# Predicted binding of a minibinder to a CinA family protein

The target was a CinA family protein from Propionibacteriaceae.

Target sequence: MTEDDGDEELRSAAADLLAALAREGLTLGCCESLTGGLLAATITDVPGASRSFRGGLVTYASDLKCSLVGLEPEHVAEHGVITAHTARTMAQGARRVLGCDLAIACTGVAGPDPQDGAQVGTVWLSVAGPWGASDHLLQLDGDRQCIRRITVLEGIRRAREELLAGPRSGRSTAGSVRTDTGRSTLK

Starting binder, the first template: MVEVEELPDGSLLLRIRLADGSVVEARVSDRGVSQRFPPDQSEIVEKLRPELVAFARRVYREYKARR

Folding the sequences together gives this model.
């Protein structure tokens, strides 16, 4: 990892997450696919990361998602691995396997070619914690390196948000917000 | 019903109420669009993705044009 502008953004986000984890006495793990270990590497670039970070899994091959984190082979056969269920299963499995409180998982298409019917830049991201899981669908721009780096950044940022919001209302991931502003219904 | 909030990094946070009453959070920036959703709504979010992404990108362009 270089010290370029993008690298500093990642390191700063990782440092913020690790500081928040340390304040709460909580541990972190991850389960990566398209990012190939970049998420774990970004976290461990921060001195002192071992206080909170327990480790990660790189379930790059589809069958490793089944054997290591419990994804159903039937799901893979029917839907492939670029799915919300896959990301959530990876995050929940990482919590179990690594014995960590919070886990970040991602599966998606970094390119240059599409995969499993999903376009380049499609990434499913899940953050699992003791309060439940928060799931996200990303549509990212850029080349393979950009997509991988932005996925890592988003994962770290969403994990920090979940940590900070986790005890807030109990059902934060499905919360409803009403406003007097205009509304938009898709379709 | 759409709420729009500018975040410190210059991205926009959109909170969009779907027809079934659930709320999807979307964030949009030069880097792309990110949608948060309840675990049981991934199929609906996937089906609405083209319209939601197009809407979010249009709102973002219009917001940046005012600066």
């Amino acid at each position: 990892m270089t010290e370029d502008d993008g690298d500093e953004e990642l390191r700063s986000a990782a440092a913020d997450l690790l500081a928040a984890l340390a304040r709460e006495g909580l541990t972190l793990g991850c389960c990566e696919s398209l990012t190939g270990g970049l998420l774990a590497a970004t976290i461990t670039d921060v001195p002192g990361a071992s206080r909170s970070f327990r480790g990660g899994l790189v379930t790059y091959a589809s069958d490793l998602k089944c054997s290591l984190v419990g994804l159903e082979p039937e799901h893979v056969a029917e839907h492939g691995v670029i799915t919300a269920h896959t990301a959530r299963t990876m995050a929940q499995g990482a919590r179990r396997v690594l014995g960590c409180d919070l886990a970040i998982a991602c599966t998606g298409v970094a390119g240059p070619d599409p995969q499993d019917g999903a376009q380049v830049g499609t990434v499913w991201l899940s953050v699992a914690g003791p309060w439940g899981a928060s799931d996200h669908l990303l549509q990212l721009d850029g080349d393979r390196q950009c997509i991988r780096r932005i996925t890592v950044l988003e994962g770290i940022r969403r994990a920090r948000e979940e940590l900070l919001a986790g005890p807030r209302s109990g059902r934060s991931t499905a919360g409803s917000v009403r406003t007097d502003t205009g509304r938009s219904t898709l379709k | 019903m759409v709420e729009v909030e500018e975040l410190p990094d210059g991205s926009l946070l959109l909170r969009i109420r779907l027809a079934d009453g659930s709320v999807v959070e979307a964030r949009v920036s030069d880097r792309g669009v990110s949608q948060r959703f309840p675990p049981d709504q991934s199929e609906i979010v996937e089906k609405l993705r083209p319209e939601l992404v197009a809407f979010a990108r249009r709102v973002y362009r219009e917001y940046k044009a005012r600066r």

Every structure and binding effect described here was computed, and none was measured.

## The Phe37 loop and the third strand

The first candidate carried F37P. Phe37 sat in the binder's loop just before helix 1. Its ring lay against the target's Ala84, Trp124, Asp135, His136 and Leu137, and its backbone was hydrogen-bonded to the backbone of Asp135. With F37P applied, binding to the target was presumably reduced, so the template stayed as it was. In the shifted pose, Pro37 touched only Trp124, and the binder's Arg49 lost its hydrogen bond to the target's Thr122. Proline is smaller and has no aromatic ring, which probably left much of this surface uncovered.

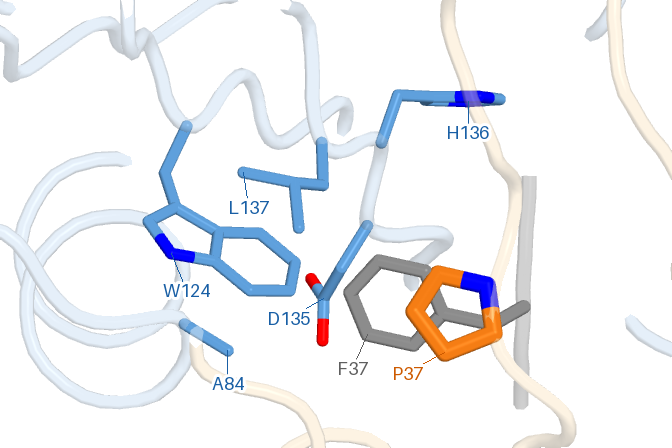
F37P in close-up, with the old side chain in gray, the new one in orange and the target's Ala84, Trp124, Asp135, His136 and Leu137 in blue. Throughout, dashed lines are the polar contacts of just the one model drawn; the discussion ignores those that don't recur across predictions.

The next candidate combined R17I, R27Q and D30E. Arg17, in strand 2, had no lasting contact with the target. Arg27, in strand 3, lay along the target's Arg158 despite the like charge and formed a salt bridge with Glu161. Asp30, in a loop, only grazed Asp141. If these three replacements were engineered into the binder, the target was predicted to find it a much looser partner, and the template was kept. Gln27 made a hydrogen bond to Arg158 but no longer paired with Glu161, while positions 17 and 30 behaved as before. The pose also shifted, costing Phe37 its contact with Ala84, Ser42 its contact with Trp124 and Arg49 its bond to Thr122. Neutral glutamine cannot form a salt bridge, which may have contributed, but the three replacements were not separated.

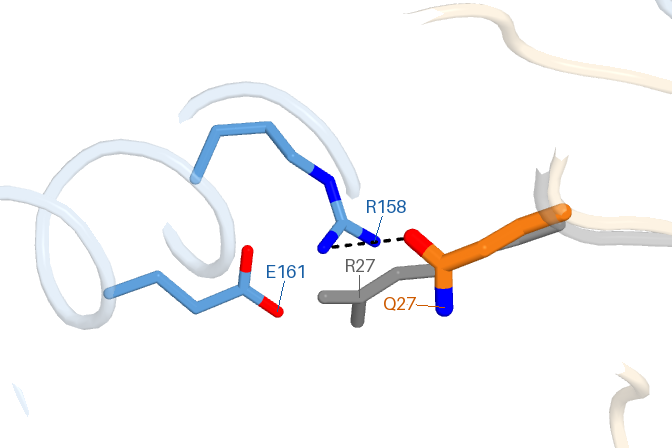
The R27Q replacement, drawn with the target's Arg158 and Glu161.

## Helix 1 and the fourth strand

E51A came next. Glu51, in helix 1, made no steady contact with the target. Binding to the target after E51A was predicted to be reduced, tentatively, and the template did not change. Ala51 made no steady contact either, so the modelled interface offered no explanation for the loss.

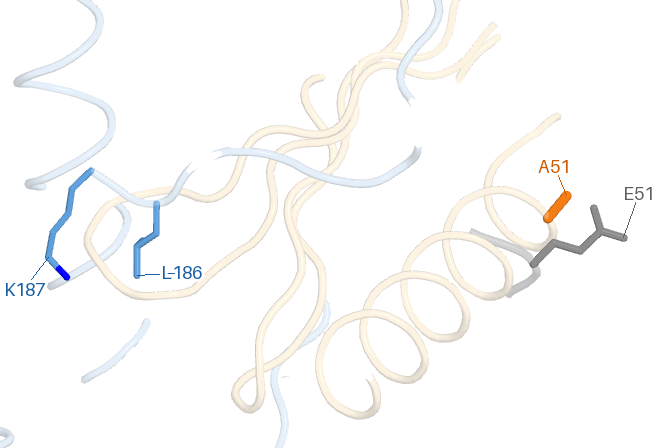
The E51A replacement, drawn with the target's Leu186 and Lys187.

The following candidate carried R36K. Arg36, in strand 4, was hydrogen-bonded to the target's Ser134, lay against His136 and formed a salt bridge with Glu162. The binder with R36K was predicted to outbind the template, and it became the new one. Lys36 gave up the bond to Ser134 but kept His136 and the salt bridge, as might be expected of a side chain with the same positive charge. The pose shifted around it. Ser42 gained a hydrogen bond to Asp135, Val45 reached Trp124 and Leu48 reached Leu137, while Phe37 lost Ala84, Asp135 and His136. With so many contacts exchanged, the gain could not be traced to any one of them.

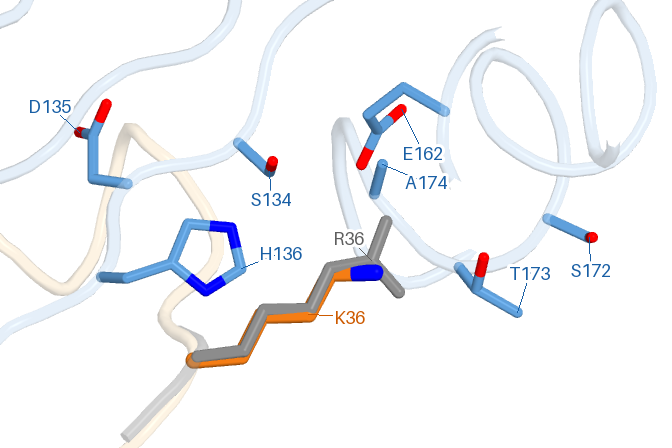
R36K in close-up, with the target's Ser134, Asp135, His136, Glu162, Ser172, Thr173 and Ala174.

## Both ends of helix 1 and the strand 3 arginine

P39K was tried on this template. Pro39, at the start of helix 1, rested against the target's Arg88. With P39K applied, binding to the target was presumably reduced, and the template was retained. Lys39 placed a second positive charge close to Arg88, and repulsion between the two is a likely reason. Elsewhere, Ser34 gained hydrogen bonds to Glu154 and Arg158 but left Leu138, Phe37 regained Asp135, and Ser42 lost both Trp124 and Asp135.

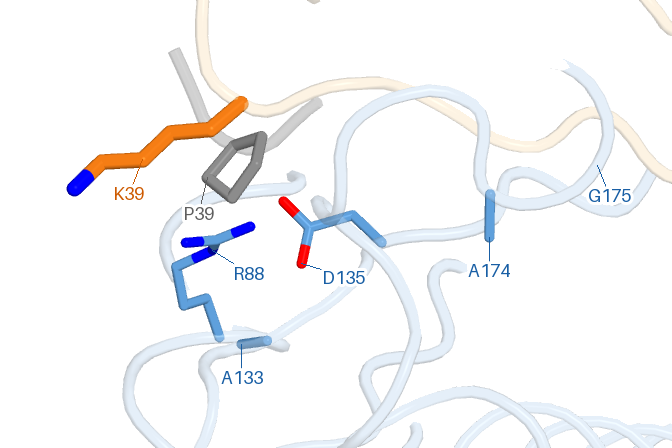
The P39K replacement beside the target's Arg88, Ala133, Asp135, Ala174 and Gly175.

The next candidate carried R57Q. Arg57, farther along helix 1, formed a salt bridge with the target's Asp141. If R57Q were engineered into this binder, the target was predicted to find it a far looser partner, so the template remained in place. Gln57 made no steady contact; being neutral, it could not replace the charge pairing with Asp141, which probably mattered. The binder's Asp9 also lost its salt bridge with Arg157, and Ser34 and Ser42 lost their contacts with Leu138 and Trp124. New contacts from Ser34 to Arg158 and from Phe37 to Asp135 and His136 did not make up for this in the prediction.

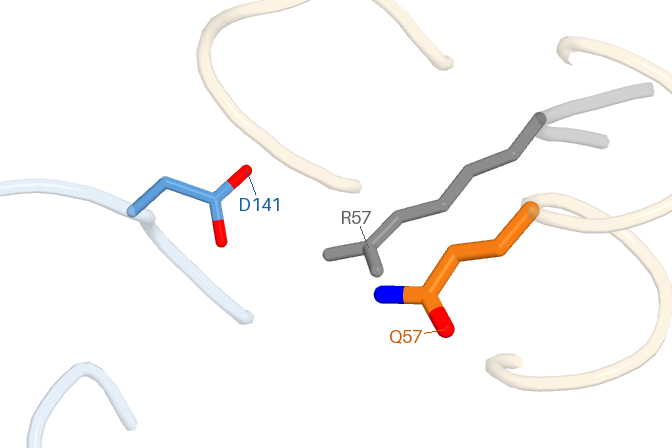
R57Q in close-up, with the target's Asp141.

R27L then tested strand 3 by itself. Arg27 still lay along the target's Arg158 and paired with Glu161. Binding to the target after R27L was predicted to be greatly reduced, tentatively, and the template was unchanged. Leu27 only brushed Arg158. An uncharged side chain cannot pair with Glu161, which is the simplest explanation for the drop. The pose moved as well: Arg49 gained Leu137 and Val53 gained Gln139, but Asp9 lost Arg157, Ser34 lost Leu138 and Ser42 lost Trp124.

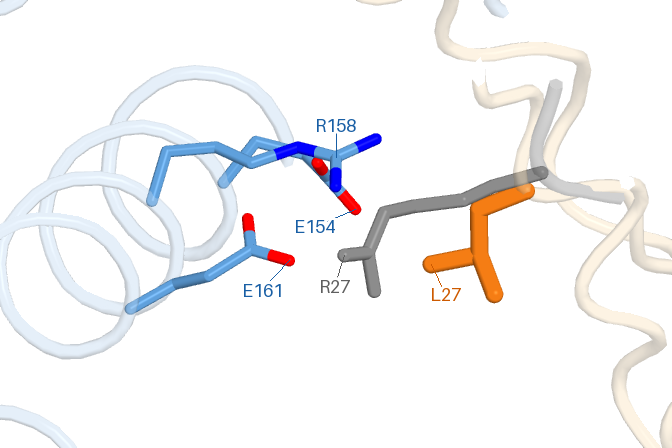
The R27L replacement, drawn with the target's Glu154, Arg158 and Glu161.

## The Arg31 loop

Another candidate combined D9E, R31L and E43R. The binder's Asp9, in a loop, formed a salt bridge with the target's Arg157. Arg31, in another loop, touched the target's Met1 and Ile150, formed a salt bridge with the target's Glu9 and shared a backbone-to-backbone hydrogen bond with Asp141, all with the like charge of Arg157 nearby. Glu43, in helix 1, skimmed Ala84 and His85. The binder with D9E, R31L and E43R was predicted to underperform the template, which was kept. The binder's new Glu9 touched Arg157 without a salt bridge, Leu31 held only Ile150, and Arg43 had no steady contact. Lost charge pairing may explain the result, but the combination did not show which replacement was responsible.

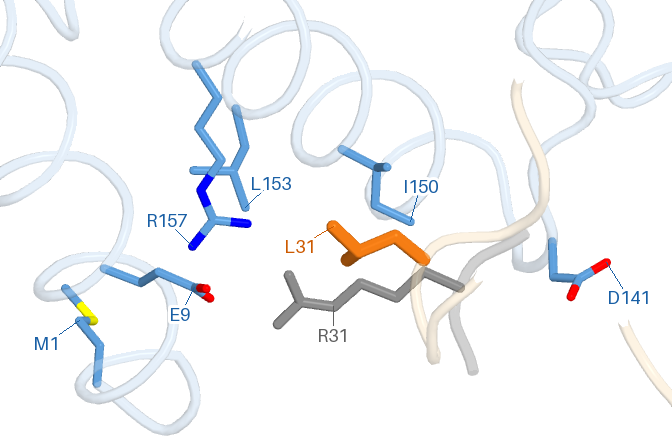
The R31L replacement from this combination, drawn with the target's Met1, Glu9, Asp141, Ile150, Leu153 and Arg157.

R31L was then applied alone to the same template, where Arg31 had the contacts just described. With R31L applied, binding to the target was presumably greatly reduced, and the template stayed. Leu31 kept Ile150 and the backbone bond to Asp141 but lost Met1 and the salt bridge with the target's Glu9, a pairing that uncharged leucine cannot make. Asp9 also lost Arg157, Ser34 lost Leu138 and Ser42 lost Trp124, while Ser34 gained Glu154 and Arg158 and Phe37 gained Asp135. The contacts did not show why the single replacement was predicted to do more harm than the combination.

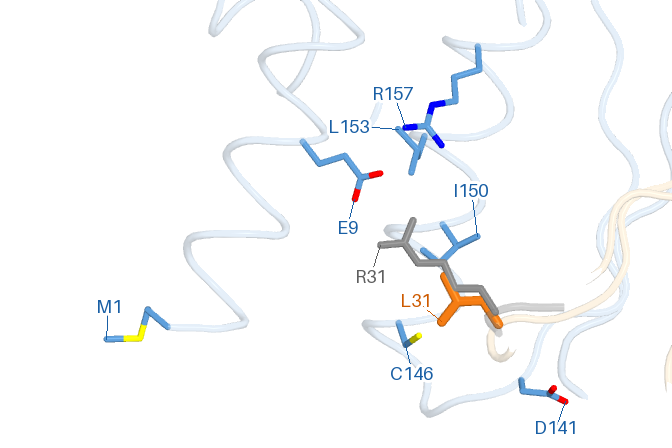
R31L on its own, with the target's Met1, Glu9, Asp141, Cys146, Ile150, Leu153 and Arg157.

## The helix face near Trp124 and Arg88

E46I moved the focus back to helix 1, where Glu46 merely grazed the target's Leu137. If E46I were engineered into this binder, the target was predicted to find it a far looser partner, and the template was not replaced. Ile46 made no steady contact. Ser42 lost both Trp124 and Asp135, and Leu48 lost Leu137, while Pro39 gained Ala133. So little had been touched by Glu46 that its own contacts could not account for the size of the drop.

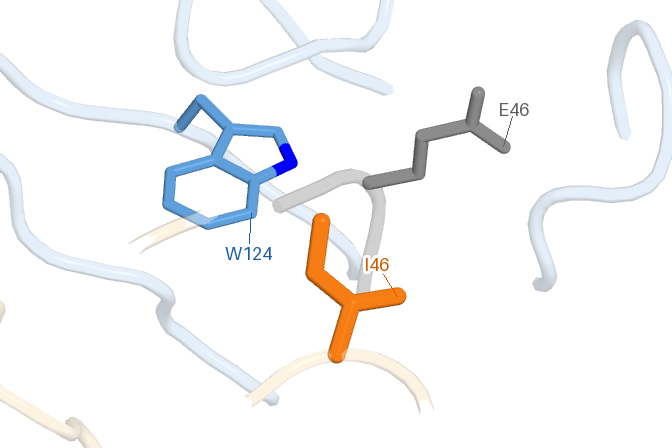
E46I near the target's Trp124, with the old binder laid onto the new pose.

P39D returned to the start of the helix, where Pro39 lay against Arg88. Binding to the target after P39D was predicted to be reduced, tentatively, and the template was kept. Asp39 only skimmed Arg88. Its charge was opposite to the arginine's, yet no salt bridge appeared, so the lost packing may have gone uncompensated.

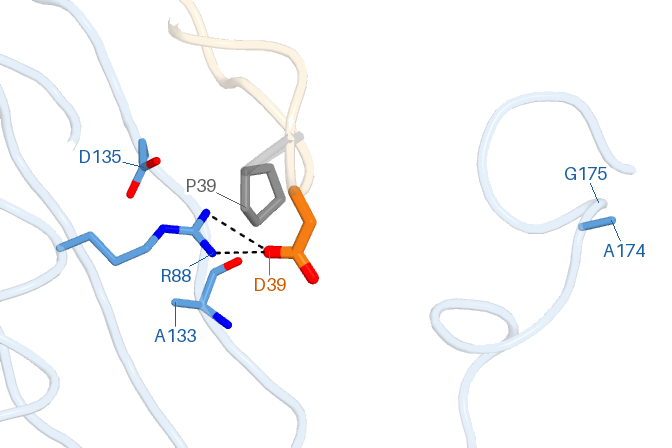
The P39D replacement, drawn with the target's Arg88, Ala133, Asp135, Ala174 and Gly175.

## The fourth strand and its neighbors

Q35I addressed the middle of strand 4. Gln35 held the target's Leu137 through a backbone-to-backbone hydrogen bond. The binder with Q35I was predicted to outbind the template, and it took over that role. Ile35 kept the backbone bond and added side-chain contact with Leu137, a plausible benefit of setting one greasy side chain against another. Phe37 gained Asp135 and His136, and Val45 gained Leu137. Against this, Asp9 lost Arg157, Ser34 lost Leu138 and Ser42 lost Trp124.

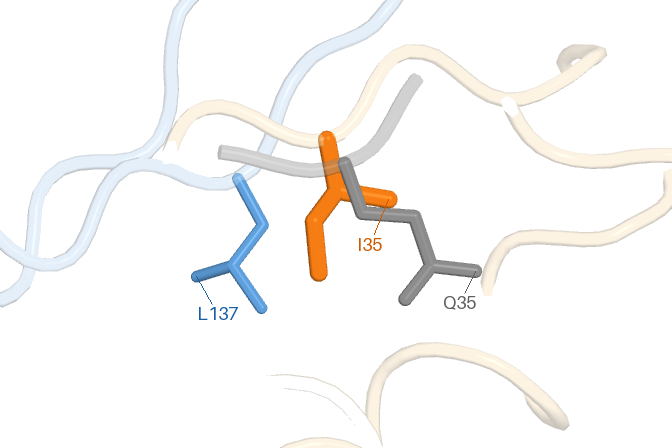
Q35I in close-up, with the target's Leu137.

V33P was tried on the new template. Val33, also in strand 4, shared a backbone-to-backbone hydrogen bond with the target's Gln139. With V33P applied, binding to the target was presumably greatly reduced, so the template held. Pro33 kept that bond and even added contact with Gln139. Ser34 gained a hydrogen bond from its backbone to Arg158, and Lys36 came near the like charge of Arg168. These contacts did not explain so large a loss; proline's rigidity, often poorly suited to strands, is one possibility.

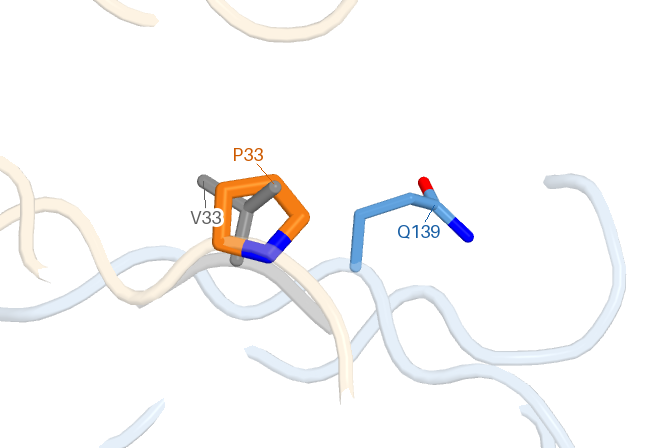
The V33P replacement, drawn with the target's Gln139.

P39A tested Pro39 again, still resting against Arg88. If P39A were engineered into this binder, the target was predicted to find it an essentially unchanged partner, and the template was retained. Ala39 lightly touched Arg88 and Asp135. Like proline it is small and uncharged, which may be why little changed.

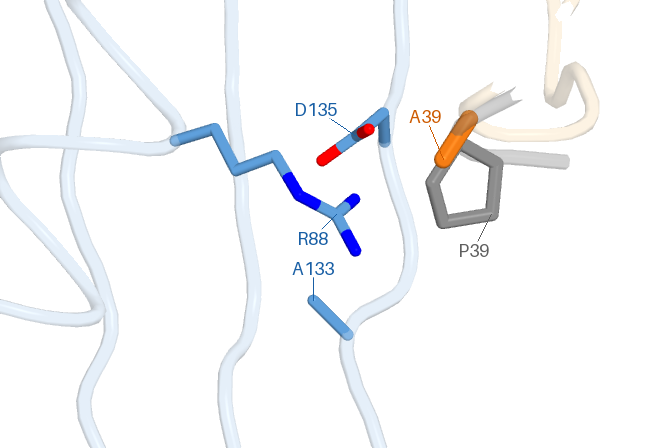
P39A in close-up, with the target's Arg88, Ala133 and Asp135.

The next candidate combined S34H, I35H and K36N. Ser34 was hydrogen-bonded to Glu154 and Arg158, Ile35 held Leu137 through both backbone and side chain, and Lys36 lay against His136 and paired with Glu162. Binding to the target after these replacements was predicted to be greatly reduced, tentatively, and the template was unchanged. The modelled placement was too uncertain for any new contacts to be read, so neither a cause nor a culprit among the three could be named.

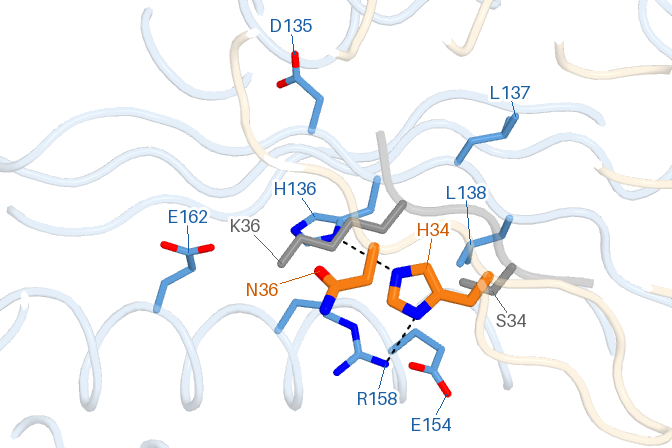
S34H and K36N, drawn with the target's Asp135, His136, Leu137, Leu138, Glu154, Arg158 and Glu162.

## The middle of helix 1

V53P altered a residue in helix 1 that lay against the target's Gln139. The binder with V53P was predicted to match the template, which was kept. Pro53 touched both Leu137 and Gln139. Ser34 gained contact with Glu154 and a backbone hydrogen bond to Arg158, and Arg49 gained Trp124, while Ile35 lost Leu137 and Phe37 lost Asp135 and His136. These gains and losses may have roughly cancelled.

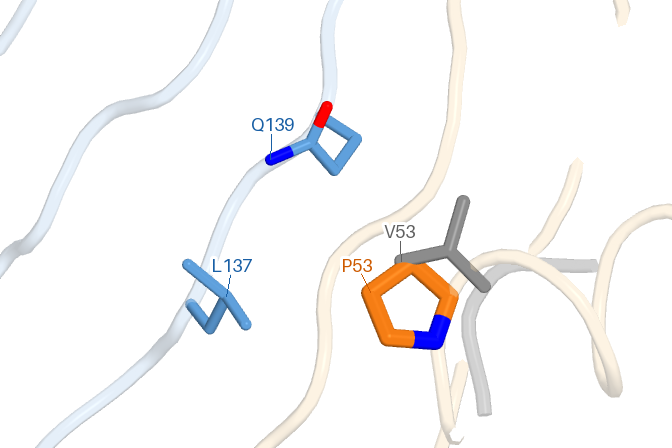
The V53P replacement, drawn with the target's Leu137 and Gln139.

E46I was repeated on the current template, in which Glu46 had a larger role: its side chain was hydrogen-bonded to the backbone of Ala84, and it lay against Trp124. With E46I applied, binding to the target was presumably greatly reduced, as on the earlier template, and no change was carried forward. The pose was too uncertain to show what Ile46 touched. A greasy side chain may simply suit this position poorly.

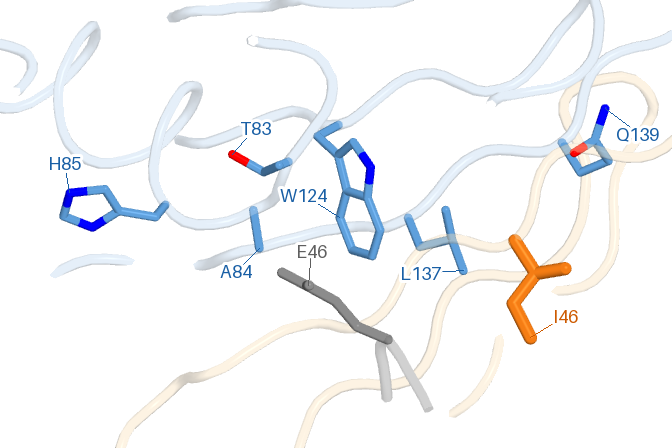
E46I laid onto the earlier design's pose, with the target's Thr83, Ala84, His85, Trp124, Leu137 and Gln139.

Another candidate combined P38T, S42A and E46K. Pro38, in the loop before helix 1, had no steady contact with the target. Ser42 grazed Ala84, and Glu46 had the contacts just described. If these replacements were engineered into the binder, the target was predicted to find it a tighter partner, and the candidate became the template. Thr38 still made no steady contact, Ala42 still grazed Ala84, and Lys46 only skimmed Trp124, which Val45 no longer touched. The contacts did not explain the gain, and no single replacement could be credited.

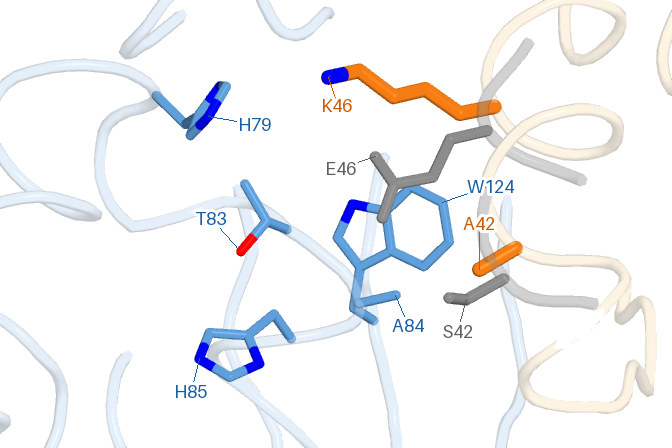
S42A and E46K in close-up, with the target's His79, Thr83, Ala84, His85 and Trp124.

## The strongest predicted design

That last candidate was the best overall. It carried R36K, Q35I, P38T, S42A and E46K, and its predicted binding was far stronger than that of the starting design.

Final binder sequence: MVEVEELPDGSLLLRIRLADGSVVEARVSDRGVSIKFTPDQAEIVKKLRPELVAFARRVYREYKARR

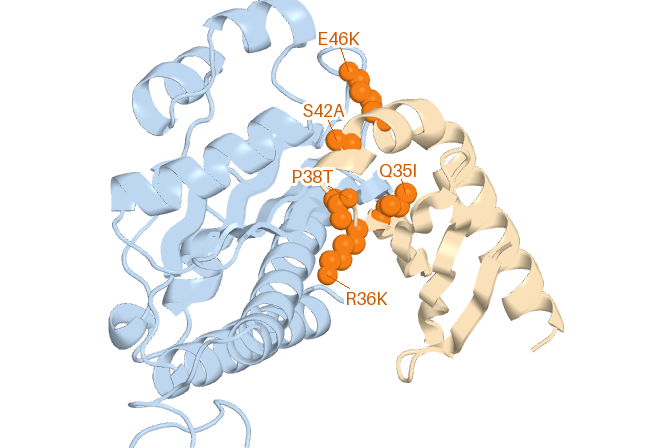
The whole final complex, with the target in pale blue, the binder in pale orange and the side chains that differ from the start shown as orange spheres.

## What this target wants from a binder

The predictions favor arginine at three binder positions: Arg27 facing the target's Glu161, Arg31 facing its Glu9, and Arg57 facing its Asp141. Replacing any of them alone with a neutral residue was predicted to cost a great deal.

Along strand 4, they favor isoleucine at position 35, against Leu137, and lysine over arginine at position 36, near His136. Proline at position 33 is best avoided, even though its modelled contacts looked sound. Changing positions 34 to 36 together was also predicted to be harmful, though which replacement mattered is unknown.

Position 37 calls for a broad aromatic side chain against Ala84, Trp124 and Leu137; proline fell short there. Position 39, beside Arg88, favors something small and uncharged: alanine matched proline, while lysine and aspartate were both predicted to be worse.

On helix 1, isoleucine at position 46 is to be avoided. Glutamate served there, and lysine appeared in the best design, though only alongside two other replacements. Position 53 tolerated proline. Glu51 is worth keeping, although no contact explains why. The broad lesson is to match the target's acidic residues with arginine, cover its greasy center with greasy or aromatic side chains, and treat a tidy set of contacts as no guarantee of strong predicted binding.